# Tuning a minibinder against HutD

The surface this binder covers on HutD, a protein from Bacillota, has two parts: a set of strands bearing both polar and nonpolar side chains, and a loop that presents leucine, isoleucine and tyrosine in a row.

Target sequence: MIQYNSYSGTILSIEDILLDSRDTLGCSKLFTIEDNEKNIINFLVTPSTYFIDNTLAQEGDFVTGFYDRNAPVPLIYPPQFRALIMAVNLGDINITVDFFNRNLISSNGMLRLNIAPTTLIVLENGQYFYQNPENHNLIVLYGPTTRSIPAITTPYRIIVLCNQN

Starting binder, 85 residues: RRRRFYQFIWSYDGDDLLVVVVVTVKGLVIDEFDFKFNLKDGDRAVAEAGKGRLEFERISDDEATLRFTDEDDPEEIEITIPLPR

Backbone model:
Amino acid sequence: MIQYNSYSGTILSIEDILLDSRDTLGCSKLFTIEDNEKNIINFLVTPSTYFIDNTLAQEGDFVTGFYDRNAPVPLIYPPQFRALIMAVNLGDINITVDFFNRNLISSNGMLRLNIAPTTLIVLENGQYFYQNPENHNLIVLYGPTTRSIPAITTPYRIIVLCNQN
Amino acid sequence: RRRRFYQFIWSYDGDDLLVVVVVTVKGLVIDEFDFKFNLKDGDRAVAEAGKGRLEFERISDDEATLRFTDEDDPEEIEITIPLPR
């Protein structure tokens, strides 16, 4: 099961990159990201990187990238992470990518999901997920929360990451 | 977009610190500098490779700084790297 870390910031540049000699130039990108503390990191964006809503990203866009917390740390500067999931220009929409247990509580105990008839529950490919999303890694897009611990939200959308358990 | 991008890639081989500095423009490598330091030779060292210069300075048992300059570019780039114990 993948455990995710995230990094958010403004795209300073998008460049083509070859990951090894077998790659075709243009199929993988290097996103250079600056956060509000002026820290710089790079995301490797590959053909397998999931962009929510298939959104086109460009310089100046604010993004949140998600990578495997447990992937080997490369000895490289700027720090470089393989992007698994990218969200582009969410504005005021909050996003959490985490494991949600039987009670729909995130792994850090800080967020609990209240699923309502209005909540859209889909797979990465956009097809409906008709089962209970508990005990899955989930992408959760949401707005208001309660001020409790865990914070409780009725999400706009849940994207179920199958085969992540 | 027409900016130079610098990447530092390092490795440890016994007591040696190997550092490669790669310079790219528009996704293409235009220069590469290879440096080598011996971690037992003291807390400060300087290495040169062609027009590139890299200064090593140990700041603790666990960390060091690298300061890169290129004779053709006045910009100095400083990073902090971990050291093996």
């Amino acid at each position: 099961m993948i455990q995710y870390n995230s990094y958010s910031g403004t795209i300073l540049s998008i460049e083509d990159i070859l990951l090894d000699s077998r790659d075709t130039l243009g199929c993988s990108k290097l996103f250079t990201i600056e956060d509000n503390e002026k820290n710089i990191i790079n995301f490797l964006v590959t053909p397998s990187t999931y962009f929510i809503d298939n959104t086109l990203a460009q310089e100046g866009d604010f993004v949140t990238g998600f990578y495997d917390r447990n992937a080997p740390v490369p000895l490289i500067y700027p720090p470089q992470f393989r992007a698994l999931i990218m969200a582009v220009n969410l504005g005021d929409i909050n996003i959490t990518v985490d494991f949600f247990n039987r009670n729909l509580i995130s792994s850090n105990g800080m967020l609990r999901l209240n699923i309502a008839p209005t909540t859209l529950i889909v797979l990465e490919n956009g097809q409906y997920f008709y089962q209970n999303p508990e005990n899955h890694n989930l992408i959760v897009l949401y707005g208001p929360t309660t001020r409790s611990i865990p914070a409780i939200t009725t999400p706009y959308r849940i994207i179920v990451l199958c085969n992540q358990n | 977009r027409r900016r130079r991008f610098y990447q530092f890639i390092w490795s440890y081989d016994g007591d040696d610190l190997l550092v490669v500095v790669v310079v790219t423009v528009k996704g293409l490598v235009i220069d590469e500098f290879d440096f080598k330091f011996n971690l037992k030779d003291g807390d400060r060292a300087v290495a040169e490779a062609g027009k590139g210069r890299l200064e090593f300075e140990r700041i603790s048992d666990d960390e060091a700084t690298l300061r890169f300059t290129d004779e053709d570019d006045p910009e100095e780039i400083e990073i902090t790297i971990p050291l093996p114990r």

The binder's first strand lies along that loop, with backbone hydrogen bonds from its Phe8 to target Tyr77 and from its Trp10 to target Leu75. All structures and binding effects here are computed, not measured. Every change is made in the binder, and each variant is built on and compared with the incumbent, the best design so far.

## 1. Positions 27 and 79

What happens to affinity with aspartate in place of Gly27 and valine in place of Ile79? Predicted affinity falls sharply.

Gly27, in a binder loop, grazes target Glu15 and Asp16, while Ile79, on the seventh strand, rests against target Tyr77. The variant has no reliable bound arrangement. Repulsion between acids or poorer cover for the tyrosine could be responsible.

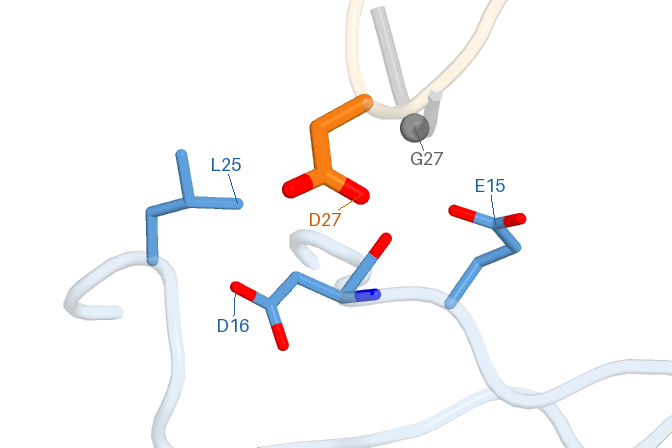
Aspartate in place of Gly27, overlaid on the earlier pose, with the old residue gray, the new one orange and target Glu15, Asp16 and Leu25 blue. Throughout, dashed lines are the polar contacts of just the one model drawn; the description keeps to bonds found in a majority of the models.

## 2. Positions 9 and 10

Would passing over valine in place of Ile9 and leucine in place of Trp10 mean missing a better binder? No, predicted binding is about the same, and the incumbent stays.

Ile9 sits against target Ile76, which valine only brushes. Trp10 spans target Leu75, Ile76 and Tyr77; leucine keeps the backbone bond but lies against Tyr77 alone. Binder Ile81 and Pro82 now also meet that tyrosine, perhaps making up the difference.

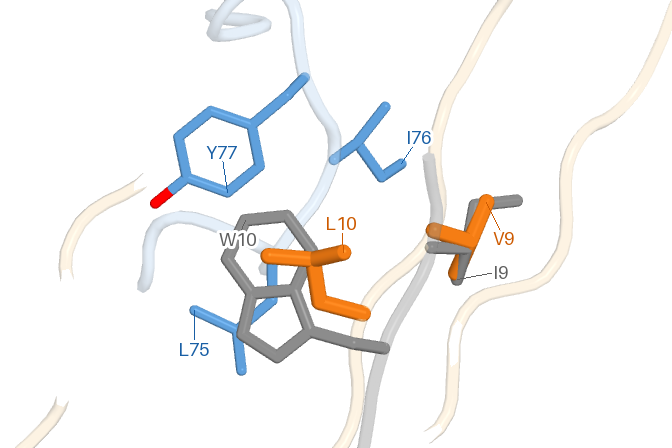
Leucine in place of Trp10 and valine in place of Ile9, with target Leu75, Ile76 and Tyr77.

## 3. Positions 1 and 79

Does binding survive glutamate in place of Arg1 and tyrosine in place of Ile79 intact? No, it is predicted to weaken greatly.

Arg1, at the binder's tip, skims target Glu15, and Ile79 meets target Tyr77. The variant cannot be placed with confidence, so an unfavorable charge and an ill-fitting phenol are both only possibilities.

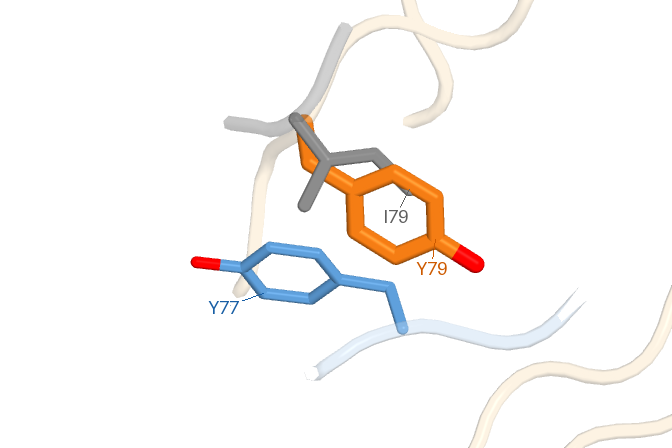
Tyrosine in place of Ile79, with target Tyr77.

## 4. Position 10

How does affinity respond to arginine in place of Trp10? Computed affinity drops steeply.

Tryptophan's broad ring covers three target loop residues, whereas arginine yields no convincing complex. This largely nonpolar patch probably suits a flexible, charged side chain poorly.

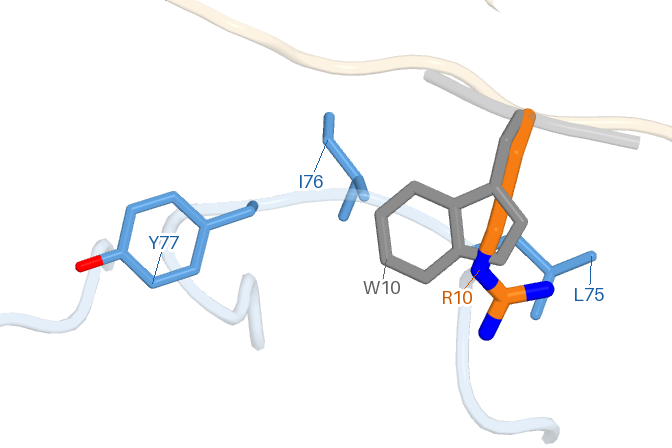
Arginine in place of Trp10, overlaid on the earlier pose, with target Leu75, Ile76 and Tyr77.

## 5. Positions 8 and 79

If we skip asparagine in place of Phe8 and phenylalanine in place of Ile79, do we miss a better binder? No, expected binding is similar, and neither change is kept.

Both new side chains still lie against target Tyr77, and Asn8 adds a hydrogen bond to its backbone. Elsewhere, binder Ile77 reaches Tyr77 and the backbone of binder Lys26 bonds to target Glu15, while binder Tyr12 leaves target Leu75. Gains and losses may cancel.

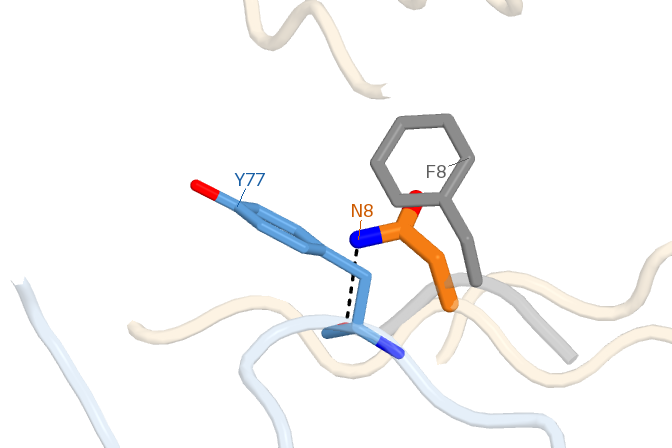
Asparagine in place of Phe8, with target Tyr77.

## 6. Position 24

Does binding hold up with lysine in place of Thr24? Yes, and it is predicted to improve, making this the new incumbent.

Thr24, on the second strand, has no lasting contact with the target. The longer lysine just reaches target Glu15, so attraction between opposite charges is a plausible explanation.

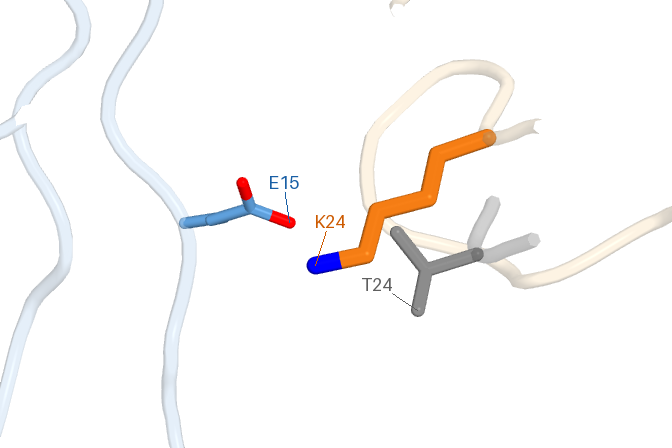
Lysine in place of Thr24, with target Glu15.

## 7. Positions 27 and 79

What do tyrosine in place of Gly27 and tyrosine in place of Ile79 do to affinity? Predicted affinity falls a long way.

In the incumbent, Gly27 brushes target Glu15 and Ile79 leans on target Tyr77; the variant has no dependable placement. Both variants carrying Tyr79 fare badly, which casts suspicion on it, though each includes a second change.

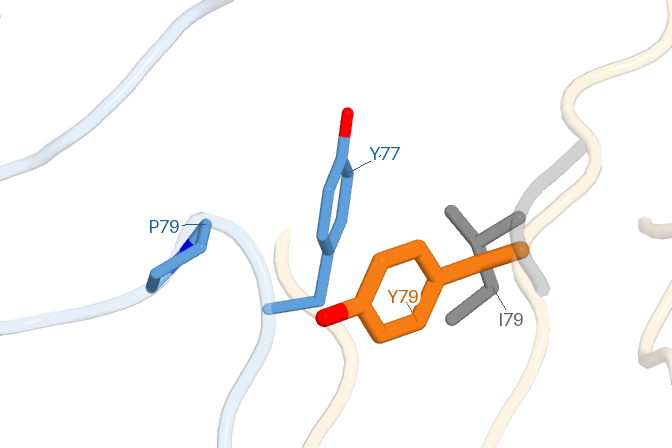
Tyrosine in place of binder Ile79, with target Tyr77 and Pro79.

## 8. Positions 5 and 36

Would dropping leucine in place of Phe5 and valine in place of Lys36 cost us a better binder? Yes, modelled binding improves, and both join the incumbent.

Leu5, on the first strand, rests on target Leu12 just as Phe5 does in the previous incumbent. Position 36, on the third strand, makes no steady target contact either way. Leucine might fit better, or valine might favor the strand, but their effects cannot be separated.

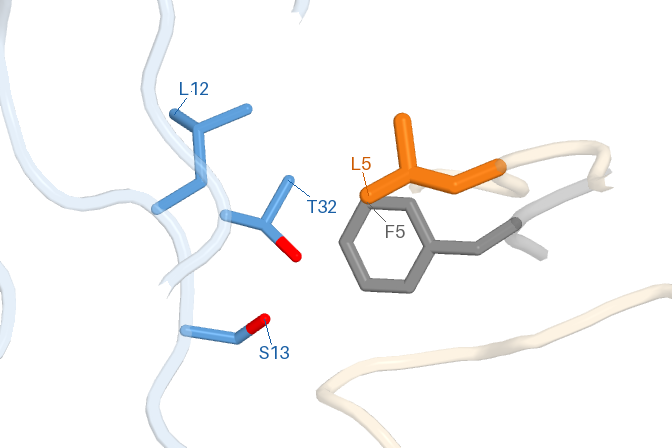
Leucine in place of Phe5, with target Leu12, Ser13 and Thr32.

## 9. Positions 2 and 70

Does binding withstand proline in place of Arg2 and methionine in place of Asp70? Yes, and it strengthens in the prediction, so both are carried forward.

Position 2 lies in the opening loop and position 70 on the sixth strand. Neither steadily touches the target before or after, so the contacts leave this gain unexplained.

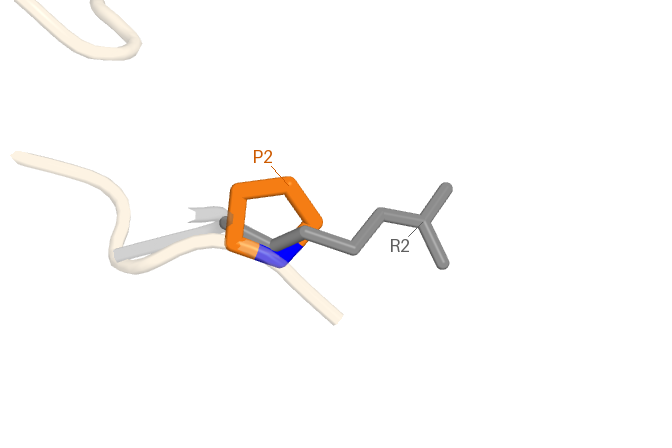
Proline in place of Arg2, with no target residue near enough to draw.

## 10. Positions 8 and 9

Where does affinity go with valine in place of Phe8 and alanine in place of Ile9? It is predicted to fall.

The contacts with target Tyr77 and Ile76 persist, including the backbone bond. Binder Leu5 even gains target Thr32, and binder Ile77 gains Tyr77. The smaller side chains may bury less surface, but the contacts alone do not explain the decline.

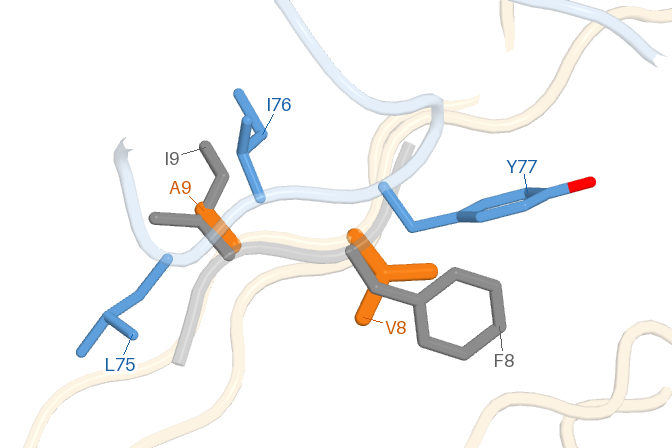
Valine in place of Phe8 and alanine in place of Ile9, with target Leu75, Ile76 and Tyr77.

## 11. Position 10

Would leaving out tyrosine in place of Trp10 mean overlooking a better binder? No, computed binding declines.

Tyrosine keeps the backbone bond and still covers target Leu75 and Ile76, but loses Tyr77. Leucine retains Tyr77 in variant 2, which holds level, so reaching that ring may be especially useful.

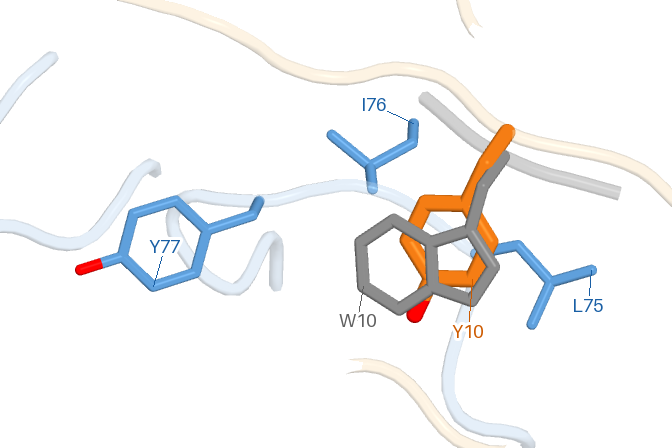
Tyrosine in place of Trp10, with target Leu75, Ile76 and Tyr77.

## 12. Positions 9 and 24

Is binding preserved with valine in place of Ile9 and arginine in place of Lys24? No, it is expected to be much weaker.

Val9 still meets target Ile76. In the incumbent, however, Lys24 now lies against target Glu15 and forms a salt bridge, while arginine hardly reaches it. The lost bridge is the likelier cause, although valine may contribute.

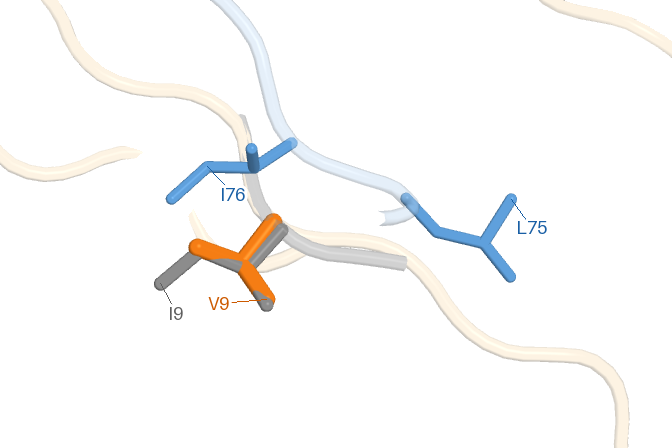
Valine in place of Ile9, with target Leu75 and Ile76.

## 13. Position 9

What happens to affinity with glutamine in place of Ile9? Predicted affinity holds steady, and the incumbent keeps isoleucine.

Both side chains lie against target Ile76. Glutamine's methylene groups may supply enough nonpolar surface despite its polar tip.

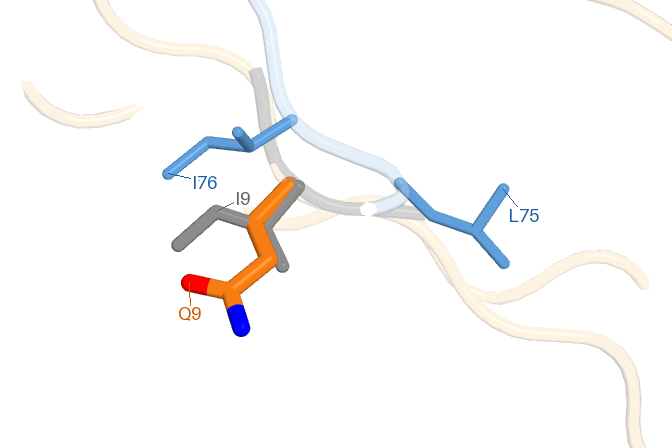
Glutamine in place of Ile9, with target Leu75 and Ile76.

## 14. Position 27

Do we lose a better binder by setting aside histidine in place of Gly27? No, modelled binding weakens.

Glycine only skims target Ser13 and Glu15, whereas histidine presses against Glu15. The added contact may come at the price of crowding or strain in the binder's loop.

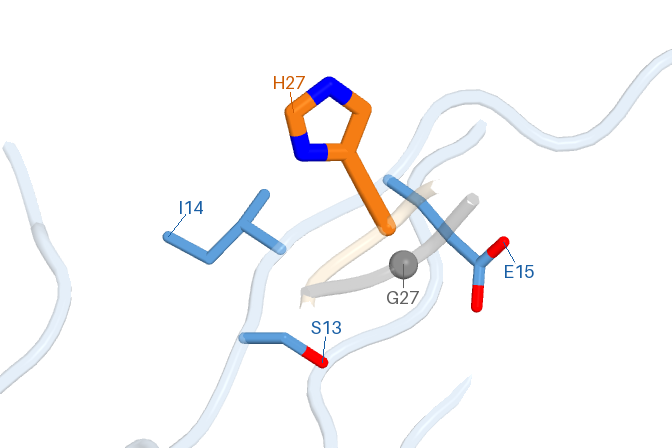
Histidine in place of Gly27, with target Ser13, Ile14 and Glu15.

## 15. Position 27

Does binding stay intact with tyrosine in place of Gly27 as the only change? No, it is predicted to weaken.

Like histidine, tyrosine turns a glancing contact with target Glu15 into a fuller one, again suggesting that glycine's size or flexibility matters. The loss is milder than in variant 7, consistent with an extra cost from Tyr79 there, though the incumbents differ.

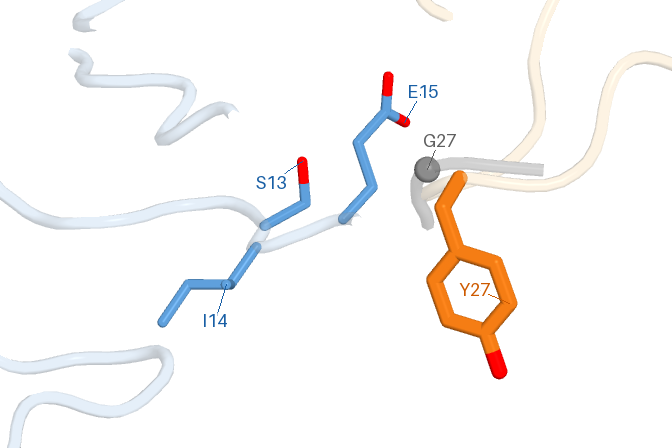
Tyrosine in place of Gly27, with target Ser13, Ile14 and Glu15.

## 16. Positions 3 and 8

How does affinity fare with asparagine in place of Arg3 and aspartate in place of Phe8? Computed affinity plunges.

Arg3, in the opening loop, forms a salt bridge with target Glu34, and Phe8 lies against target Tyr77. No trustworthy complex emerges for the variant. Removing the bridge and putting an acid beside the aromatic ring could each hurt.

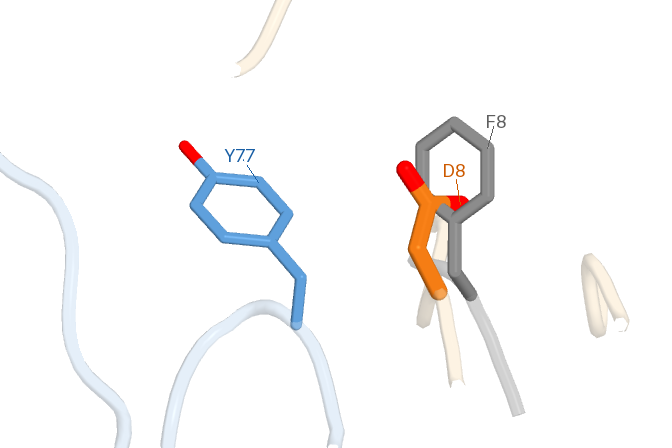
Aspartate in place of Phe8, with target Tyr77.

## What HutD wants from a binder

The best design overall is variant 9, which carries Pro2, Leu5, Lys24, Val36 and Met70 and is predicted to bind far better than the starting design.

Final sequence: RPRRLYQFIWSYDGDDLLVVVVVKVKGLVIDEFDFVFNLKDGDRAVAEAGKGRLEFERISDDEATLRFTMEDDPEEIEITIPLPR

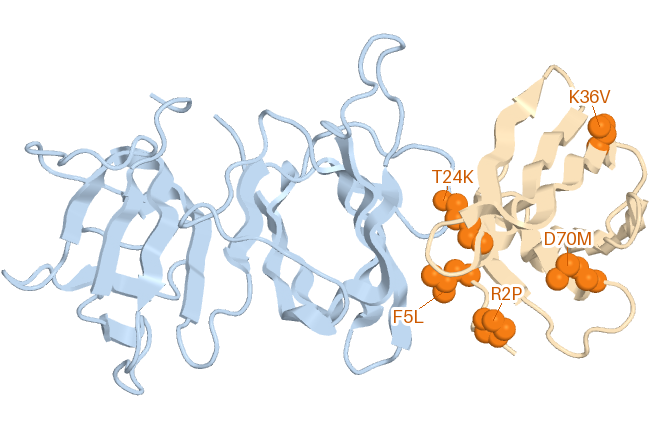
The whole final complex, with the target pale blue, the binder pale orange and side chains that differ from the start as orange spheres.

The predictions favor a first strand that bonds through the backbone of positions 8 and 10 to target Tyr77 and Leu75, with largely nonpolar side chains covering that loop. Binder Phe8, Trp10 and Ile79 gather around Tyr77, Gln7 and Ile9 meet Ile76, and Tyr12 meets Leu75. Tryptophan outperforms tyrosine and arginine at position 10, while position 9 accepts glutamine as well as isoleucine.

On the target's strands, the favored design sets Leu5 against target Leu12 and pairs Lys24 and Arg3 with target Glu15 and Glu34, respectively. Of the retained changes, only Lys24 shows its predicted benefit alone; the others arrive in pairs.

The predictions argue against arginine at position 10 and rings in place of Gly27. With less certainty, because the evidence comes from paired changes, they also disfavor aspartate at 8 or 27, tyrosine at 79, arginine at 24, and shrinking positions 8 and 9 together.